Side-chain replacements in a minibinder against ATP synthase subunit delta

The target was ATP synthase subunit delta from Bacillus subtilis.

Target sequence: MSGSAVSKRYASALFDIANESAQLNQVEEELIVVKQVFQNEKALNDVLNHPKVPAAKKKELIQNAFGSLSQSVLNTIFLLIDRHRAAIVPELTDEFIKLANVARQTEDAIVYSVKPLTDAEMLPLSQVFAKKAGVASLRIRNEVQTDLIGGIKVRIGNRIYDGSVSGKLQRIERQLAGENR

Starting binder: MSFKKLFKEYKEFYREYRASQNNPDPKERERAADRFEEILKELAKFEAKDKNNRPTDFTIFIISNDDALNFFAFIIAGRFQFLLSRRRRRRR

Predicted complex (target, then binder):
């Protein structure tokens, strides 16, 4: 078991809270600076890791020093103190940044199909169209549109990737007029 | 310099730094930040480090005395606020 797995777990929990409250950028900014303080202040680490300092005193120090942090960040540090894991704060920060970077590279998408798609059908589509759109992931949902006649159409932001029968007919009309694609 | 004297000086400059954040003149905010940075450098010189990574006399004093612990919290708060302010200003 690596400390990386523990750091990932705490980072993921904090990320979910920050993302749900639309505070990703604020929490990320706070964590970056907290990491710098933890890395540059040996005495802080000595106090937080000292076995004779009660957890209540360690939390009081954190509250007094970092009281302007978002409550979710403060609560995470308090939980780490209770679990004797204050030392992972820098690694937790790195894991949070990775999650925030992925989230920023996520686009919303709609898959239009003649019939509802299963989750098993949606997963490969999400992966293929994420690559086509140049993003890390898609937040994708399915809508039924029977006038496609067959196939699918995918909207990602303002871009449309039309693989429907109706779209193919329109492309054939353009090719007869000398238009490519 | 005694620890009590350093504590008094730090509190004074920290209050001045915090007050400067409401000054609308960006040059005055920047000058206050630079002056506070100098105080932080003086505090860093005061912090003693044990050659064997054991708690220093400074660290032992901090954990043994509630007033010293509160002072240490003010030092860390000042460092945190200074770094956060610099990141938000994006100086070039």
């Amino acid at each position: 078991m690596s400390g990386s797995a523990v750091s990932k777990r705490y980072a993921s929990a904090l990320f979910d809270i920050a993302n749900e409250s639309a505070q990703l950028n604020q929490v990320e900014e706070e964590l970056i600076v907290v990491k710098q303080v933890f890395q540059n202040e040996k005495a802080l680490n000595d106090v937080l890791n000292h076995p004779k300092v009660p957890a209540a005193k360690k939390k009081e120090l954190i509250q007094n020093a970092f009281g302007s942090l978002s409550q979710s960040v403060l609560n995470t540090i308090f939980l780490l103190i209770d679990r004797h894991r204050a030392a992972i704060v820098p690694e937790l920060t790195d894991e949070f940044i990775k999650l925030a970077n992925v989230a920023r590279q996520t686009e919303d998408a709609i898959v239009y199909s003649v019939k509802p798609l299963t989750d098993a059908e949606m997963l490969p589509l999400s992966q293929v169209f994420a690559k086509k759109a140049g993003v890390a992931s898609l937040r994708i949902r399915n809508e039924v549109q029977t006038d496609l006649i067959g196939g699918i159409k995918v909207r990602i932001g303002n871009r449309i990737y039309d693989g429907s029968v109706s779209g193919k007919l329109q492309r054939i009309e353009r090719q007869l007029a000398g238009e490519n694609r | 310099m005694s620890f009590k004297k350093l504590f008094k000086e730090y509190k004074e400059f920290y209050r001045e730094y915090r007050a400067s954040q409401n000054n609308p003149d960006p040059k005055e905010r920047e000058r206050a930040a630079d002056r506070f940075e100098e105080i932080l450098k003086e505090l860093a010189k005061f912090e003693a480090k044990d050659k064997n990574n054991r708690p220093t006399d400074f660290t032992i004093f901090i954990i043994s005395n509630d007033d010293a612990l509160n002072f240490f919290a003010f030092i860390i708060a000042g460092r945190f606020q200074f770094l956060l302010s610099r990141r938000r200003r994006r100086r070039r």

Nothing was measured in a laboratory: all structures were predicted, and each outcome was judged by a computed score.

The first design combined A73S, A77S and L83R, and scored far below the starting binder, which remained the running best. The original residues, all on binder helix 4, had rested against the target's N64, A65 and V33, respectively. The variant could not be placed reliably; making three nonpolar contact residues polar may have been too costly.

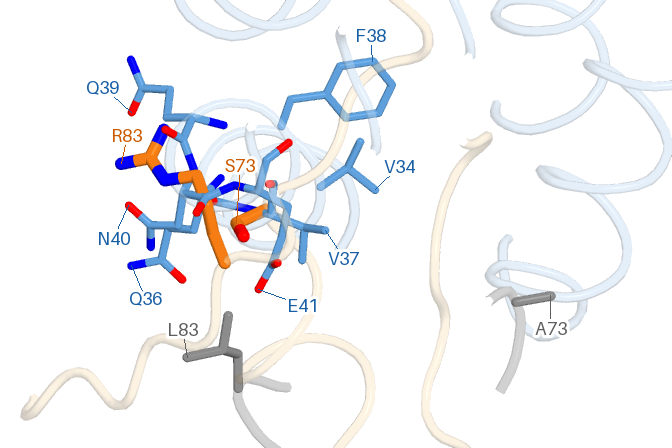
L83R and A73S are shown near target V37 and N40, with old side chains gray, new ones orange and target residues blue. Only one of the repeated predictions is pictured each time, with dashes for its possible hydrogen bonds; the discussion ignores those that don't recur across predictions.

With E47A, T59L and N70H, predicted binding was essentially unchanged. Alanine removed a negative charge near target E41, leucine lay more fully against target D46, V47 and H50, and histidine hydrogen-bonded to target E60. These apparent gains brought no net benefit.

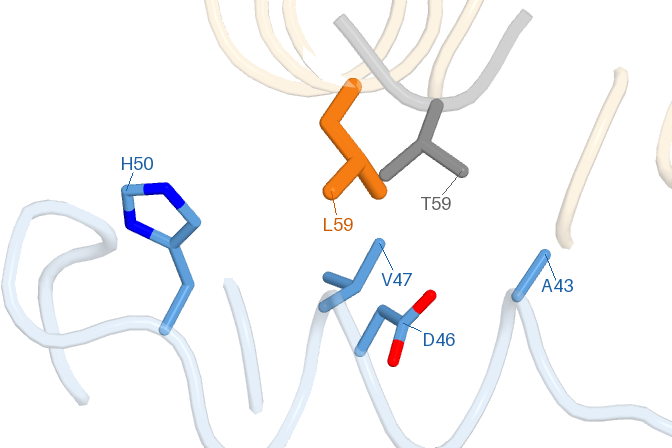
T59L is shown with target D46, V47 and H50.

The pair I63Y and F72W was far inferior by the score. Binder I63 had contacted target V47, H50 and V53, while F72 had met target A43, L44 and L61. No dependable complex emerged, so crowding by the larger rings was only a possible explanation.

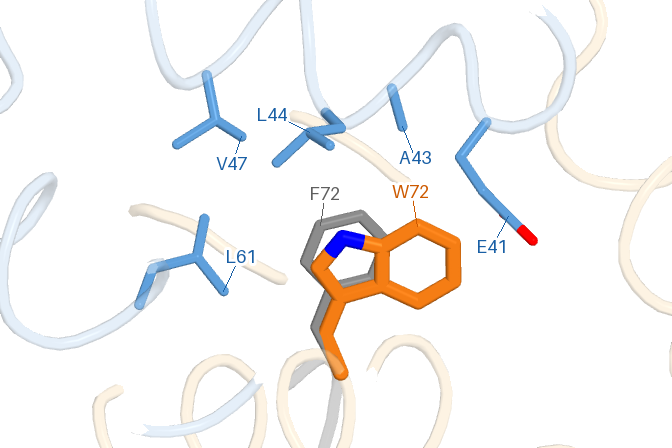
F72W is shown with target A43, L44 and L61.

Predicted binding was reduced by E47D, F72M and R88K. Methionine kept the ring's partners and added target V47, but lysine lost the arginine's salt bridge to target E29, which binder R87 took over. A flexible chain may have filled the hydrophobic site less well than a flat ring, although its effect was not isolated.

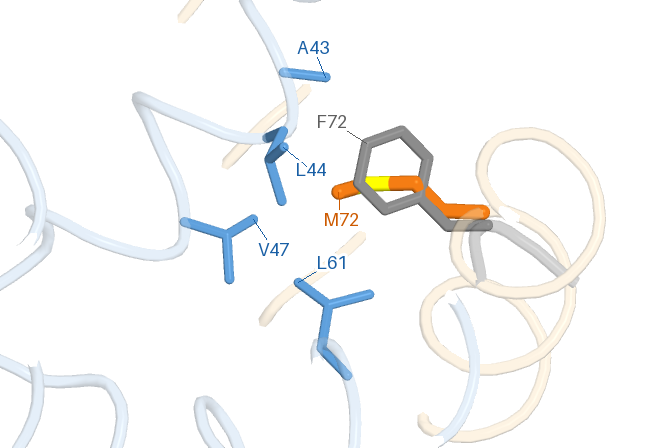
F72M is shown with target A43, L44, V47 and L61.

A design bearing F80M and R88L scored below the running best. Methionine retained the hydrophobic contacts around target V33 and F66, while leucine let go of target E29. Binder R87 again took over that salt bridge, and binder Q81 lost its hydrogen bond to target S68. Either replacement could have been responsible.

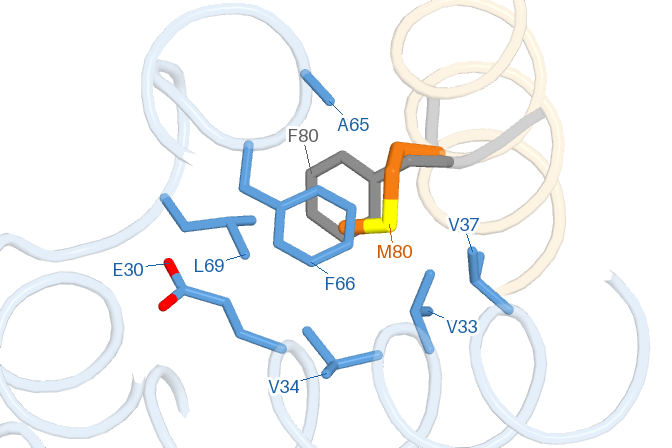
F80M is shown with target V33, V37 and F66.

The replacements I60E and L69M improved predicted binding and entered the running best. On binder helix 3, position 60 had lacked a steady partner; glutamate now hydrogen-bonded to target H50. Methionine kept target L61 and exchanged target K57 for V47, which binder I62 also reached. The new polar bond, better cover of the valine, or both may have helped.

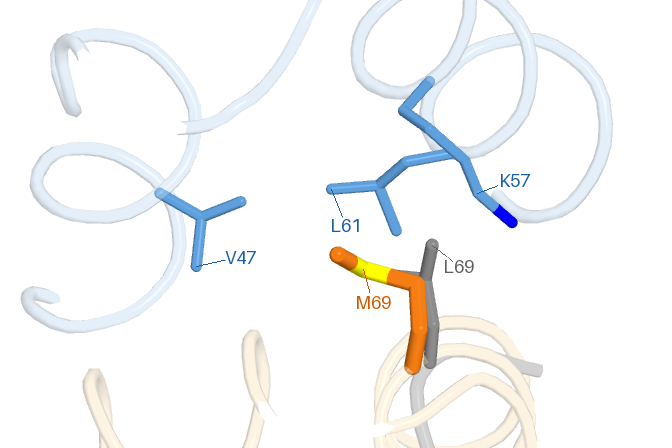
Binder L69M is shown with target V47, K57 and L61.

Adding F80Y and L83F left the design about level with the new running best. Tyrosine kept the same partners as phenylalanine. At binder position 83, the ring settled against target Q36, V37 and N40, where leucine had only grazed the surface. The extra bulk was accommodated but not carried forward.

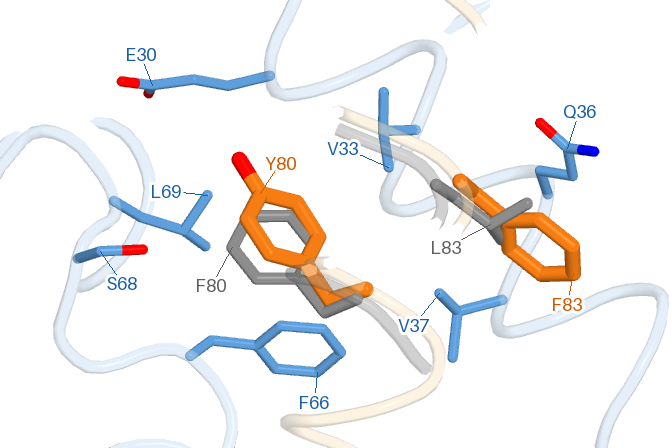
F80Y and L83F are shown with target V33, Q36, V37 and F66.

The design with T59Y and R87V was inferior by the score. Tyrosine gave up threonine's hydrogen bond to target D46 and leaned on target A43, while valine shifted from target I32 to E29 and V33. The bond between binder E60 and target H50 also disappeared, suggesting a disturbed fit along helix 3.

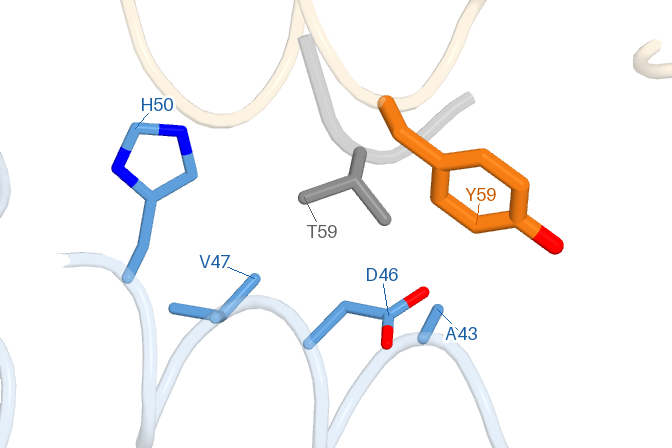
T59Y is shown with target A43, D46 and H50.

Together, F58D and A77I sharply reduced predicted binding. Binder F58 had covered target A43, and A77 had sat against target A65. The variant's placement was uncertain, but a carboxylate would plausibly be a poor substitute for a ring beside a methyl group.

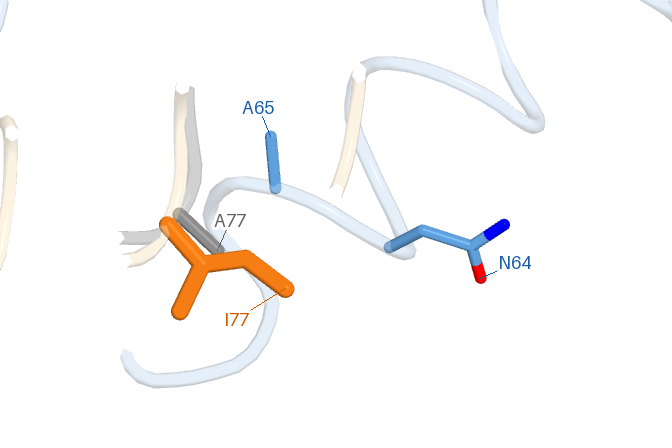
A77I is shown with target N64 and A65.

After E60S and R79G, the score hardly moved. Both the hydrogen bond to target H50 and the salt bridge to target E41 vanished. Neither therefore seemed essential, which hinted that methionine had mattered more in the earlier I60E and L69M pair.

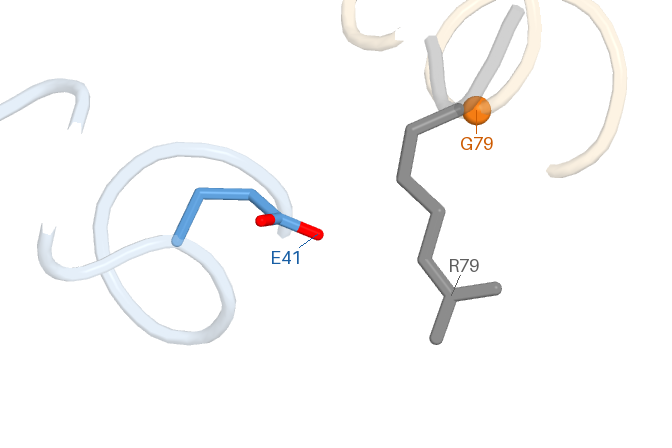
R79G is shown with target E41.

The combination of D66P and F80V left predicted binding about the same. Proline forfeited a salt bridge to target K57. Valine kept target V33 and F66 but no longer reached target V34, V37 or L69, so a large ring appeared dispensable at binder position 80.

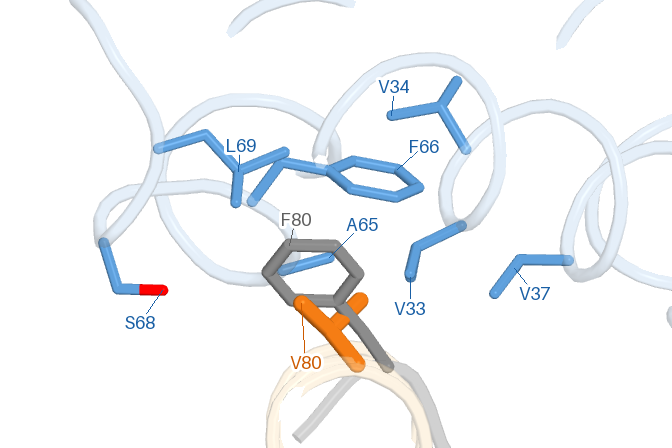
F80V is shown with target V33, V37 and F66.

A design carrying L84I and R87M roughly matched the running best. Isoleucine preserved leucine's contacts with target E29 and V33, and methionine added both to arginine's contact with target I32. More nonpolar contact at this end of the helix earned no evident advantage.

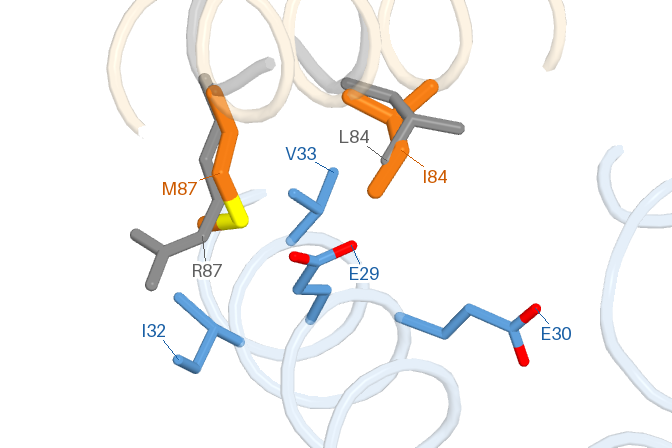
R87M and L84I are shown with target E29, I32 and V33.

With D66E, A77I and R79W, the design was superior by the score and became the running best. Glutamate preserved the salt bridge to target K57, isoleucine extended from target A65 to N64, and tryptophan traded the salt bridge with target E41 for packing against V37 and N40. Broader burial of surface was a plausible cause, though no single replacement could be credited. The presence of A77I here pointed to F58D as the likelier source of that earlier loss.

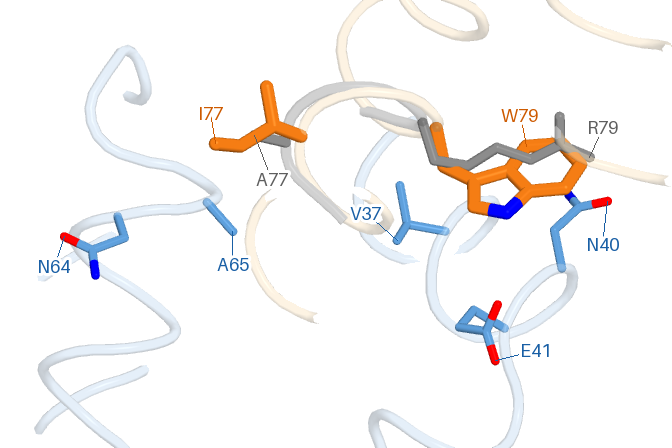
R79W and A77I are shown with target V37, N40, N64 and A65.

Next came T59A with the reversions M69L and W79R, which scored far below the running best. Threonine had touched target D46 and V47, methionine V47, and tryptophan V37 and N40. No trustworthy arrangement was obtained, but thinning the cover over both target valines may have been to blame.

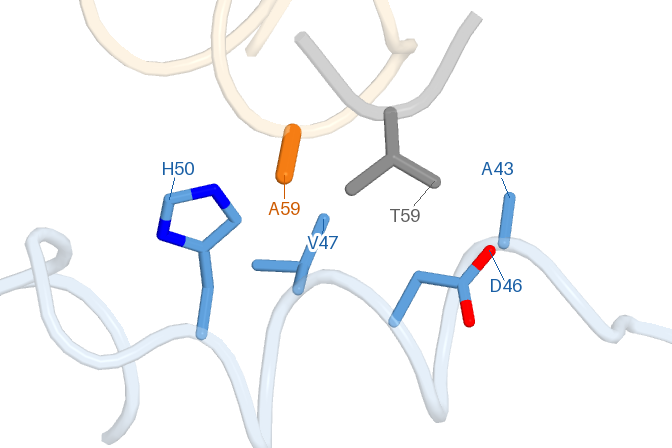
T59A is shown with target D46 and V47.

The set M69I, F72Y and A73M greatly reduced predicted binding. Binder M69 and F72 had shared target V47, with the ring also against L44 and L61, while binder A73 had just brushed target L61, N64 and A65. A buried hydroxyl or added bulk might have fitted poorly, but the modelled complex was too uncertain to tell.

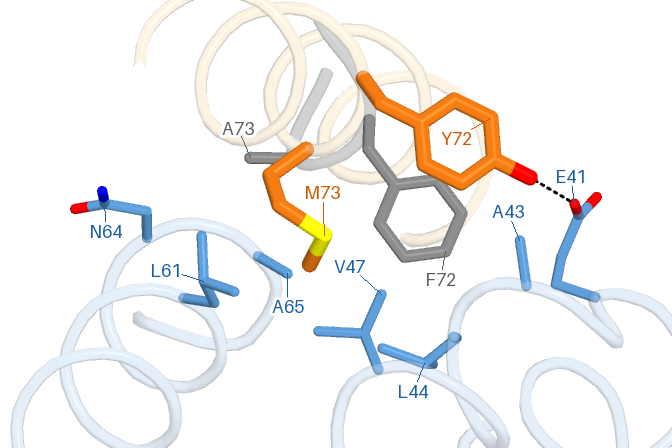
F72Y and A73M are shown with target L44, L61 and A65.

The design with F80L and L83Q proved far inferior by the score. Both positions lost contact with target V37, and glutamine lay against target V33. Since a smaller residue at position 80 had been tolerated before, the polar amide on a hydrophobic surface was the stronger suspect.

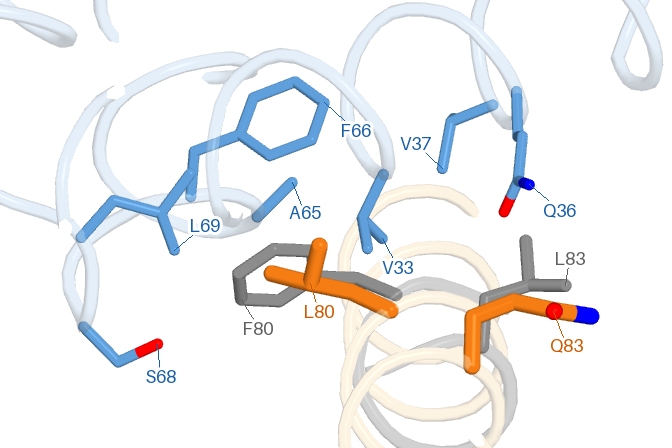
F80L and L83Q are shown with target V33, Q36 and V37.

Paired with L84K, F80V scored above the running best, and both replacements were kept. Valine held target V33 and F66 while releasing target V37 and L69. Lysine left leucine's site on target E29 and V33 to hydrogen-bond with target S68, and binder W79 gained a hydrogen bond to target E41. These polar bonds may have supplied the gain, since F80V had earlier been part of a neutral pair.

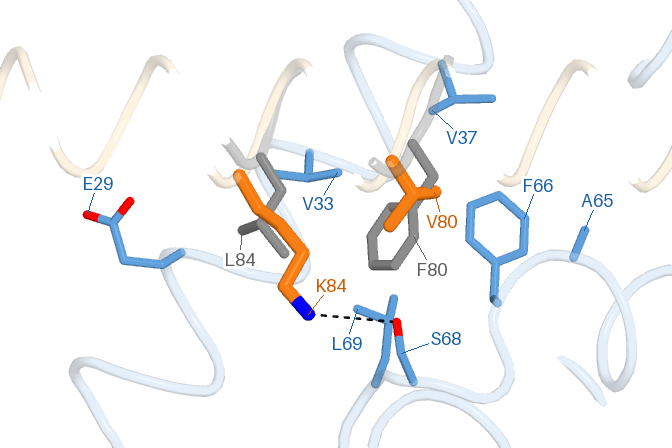
F80V and L84K are shown with target V33, F66 and S68.

With E37K and F72L, predicted binding was much reduced. Binder position 37 had no stable target partner before or after. Leucine at 72 kept target A43 and L61 and picked up E41, but lost L44, suggesting that the ring's reach into this hydrophobic patch mattered.

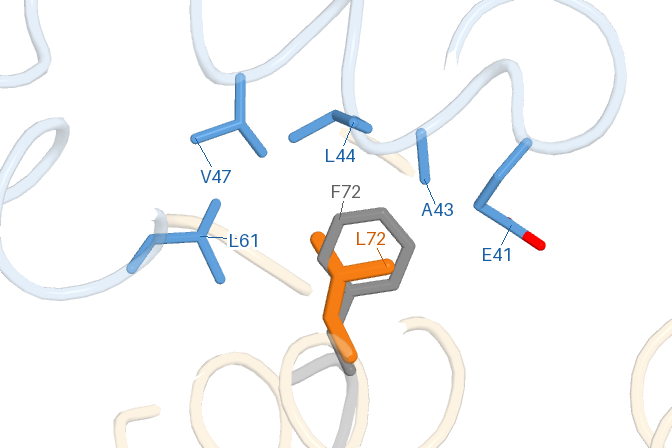
F72L is shown with target A43, L44 and L61.

The best design overall carried I60E, D66E, L69M, A77I, R79W, F80V and L84K, and scored far above the start, with a confidently predicted interface.

Final binder: MSFKKLFKEYKEFYREYRASQNNPDPKERERAADRFEEILKELAKFEAKDKNNRPTDFTEFIISNEDAMNFFAFIIIGWVQFLKSRRRRRRR

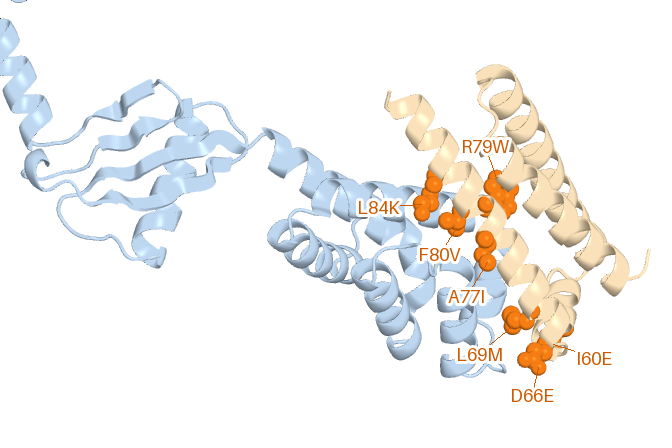
The final complex is shown with the target pale blue, the binder pale orange and side chains that differ from the start as orange spheres.

The predictions favored a hydrophobic face on binder helix 4: methionine at 69 and phenylalanine at 72 over the target patch around L44 and L61, isoleucines at 76 and 77 against target A65, and tryptophan at 79 beside target N40 and E41. Near target V33, valine sufficed at binder position 80, and position 83 fared best when nonpolar. Helix 3 contributed F58, T59, I62 and I63 along the target stretch from A43 to V53.

Around this core, the favored design placed lysine at 84 near target S68 and arginines near target E29, whereas the bonds to target H50 and K57 appeared dispensable. The predictions argued against replacing F72, putting a charge at 58 or making 83 polar, although each of these changes was seen only alongside other replacements.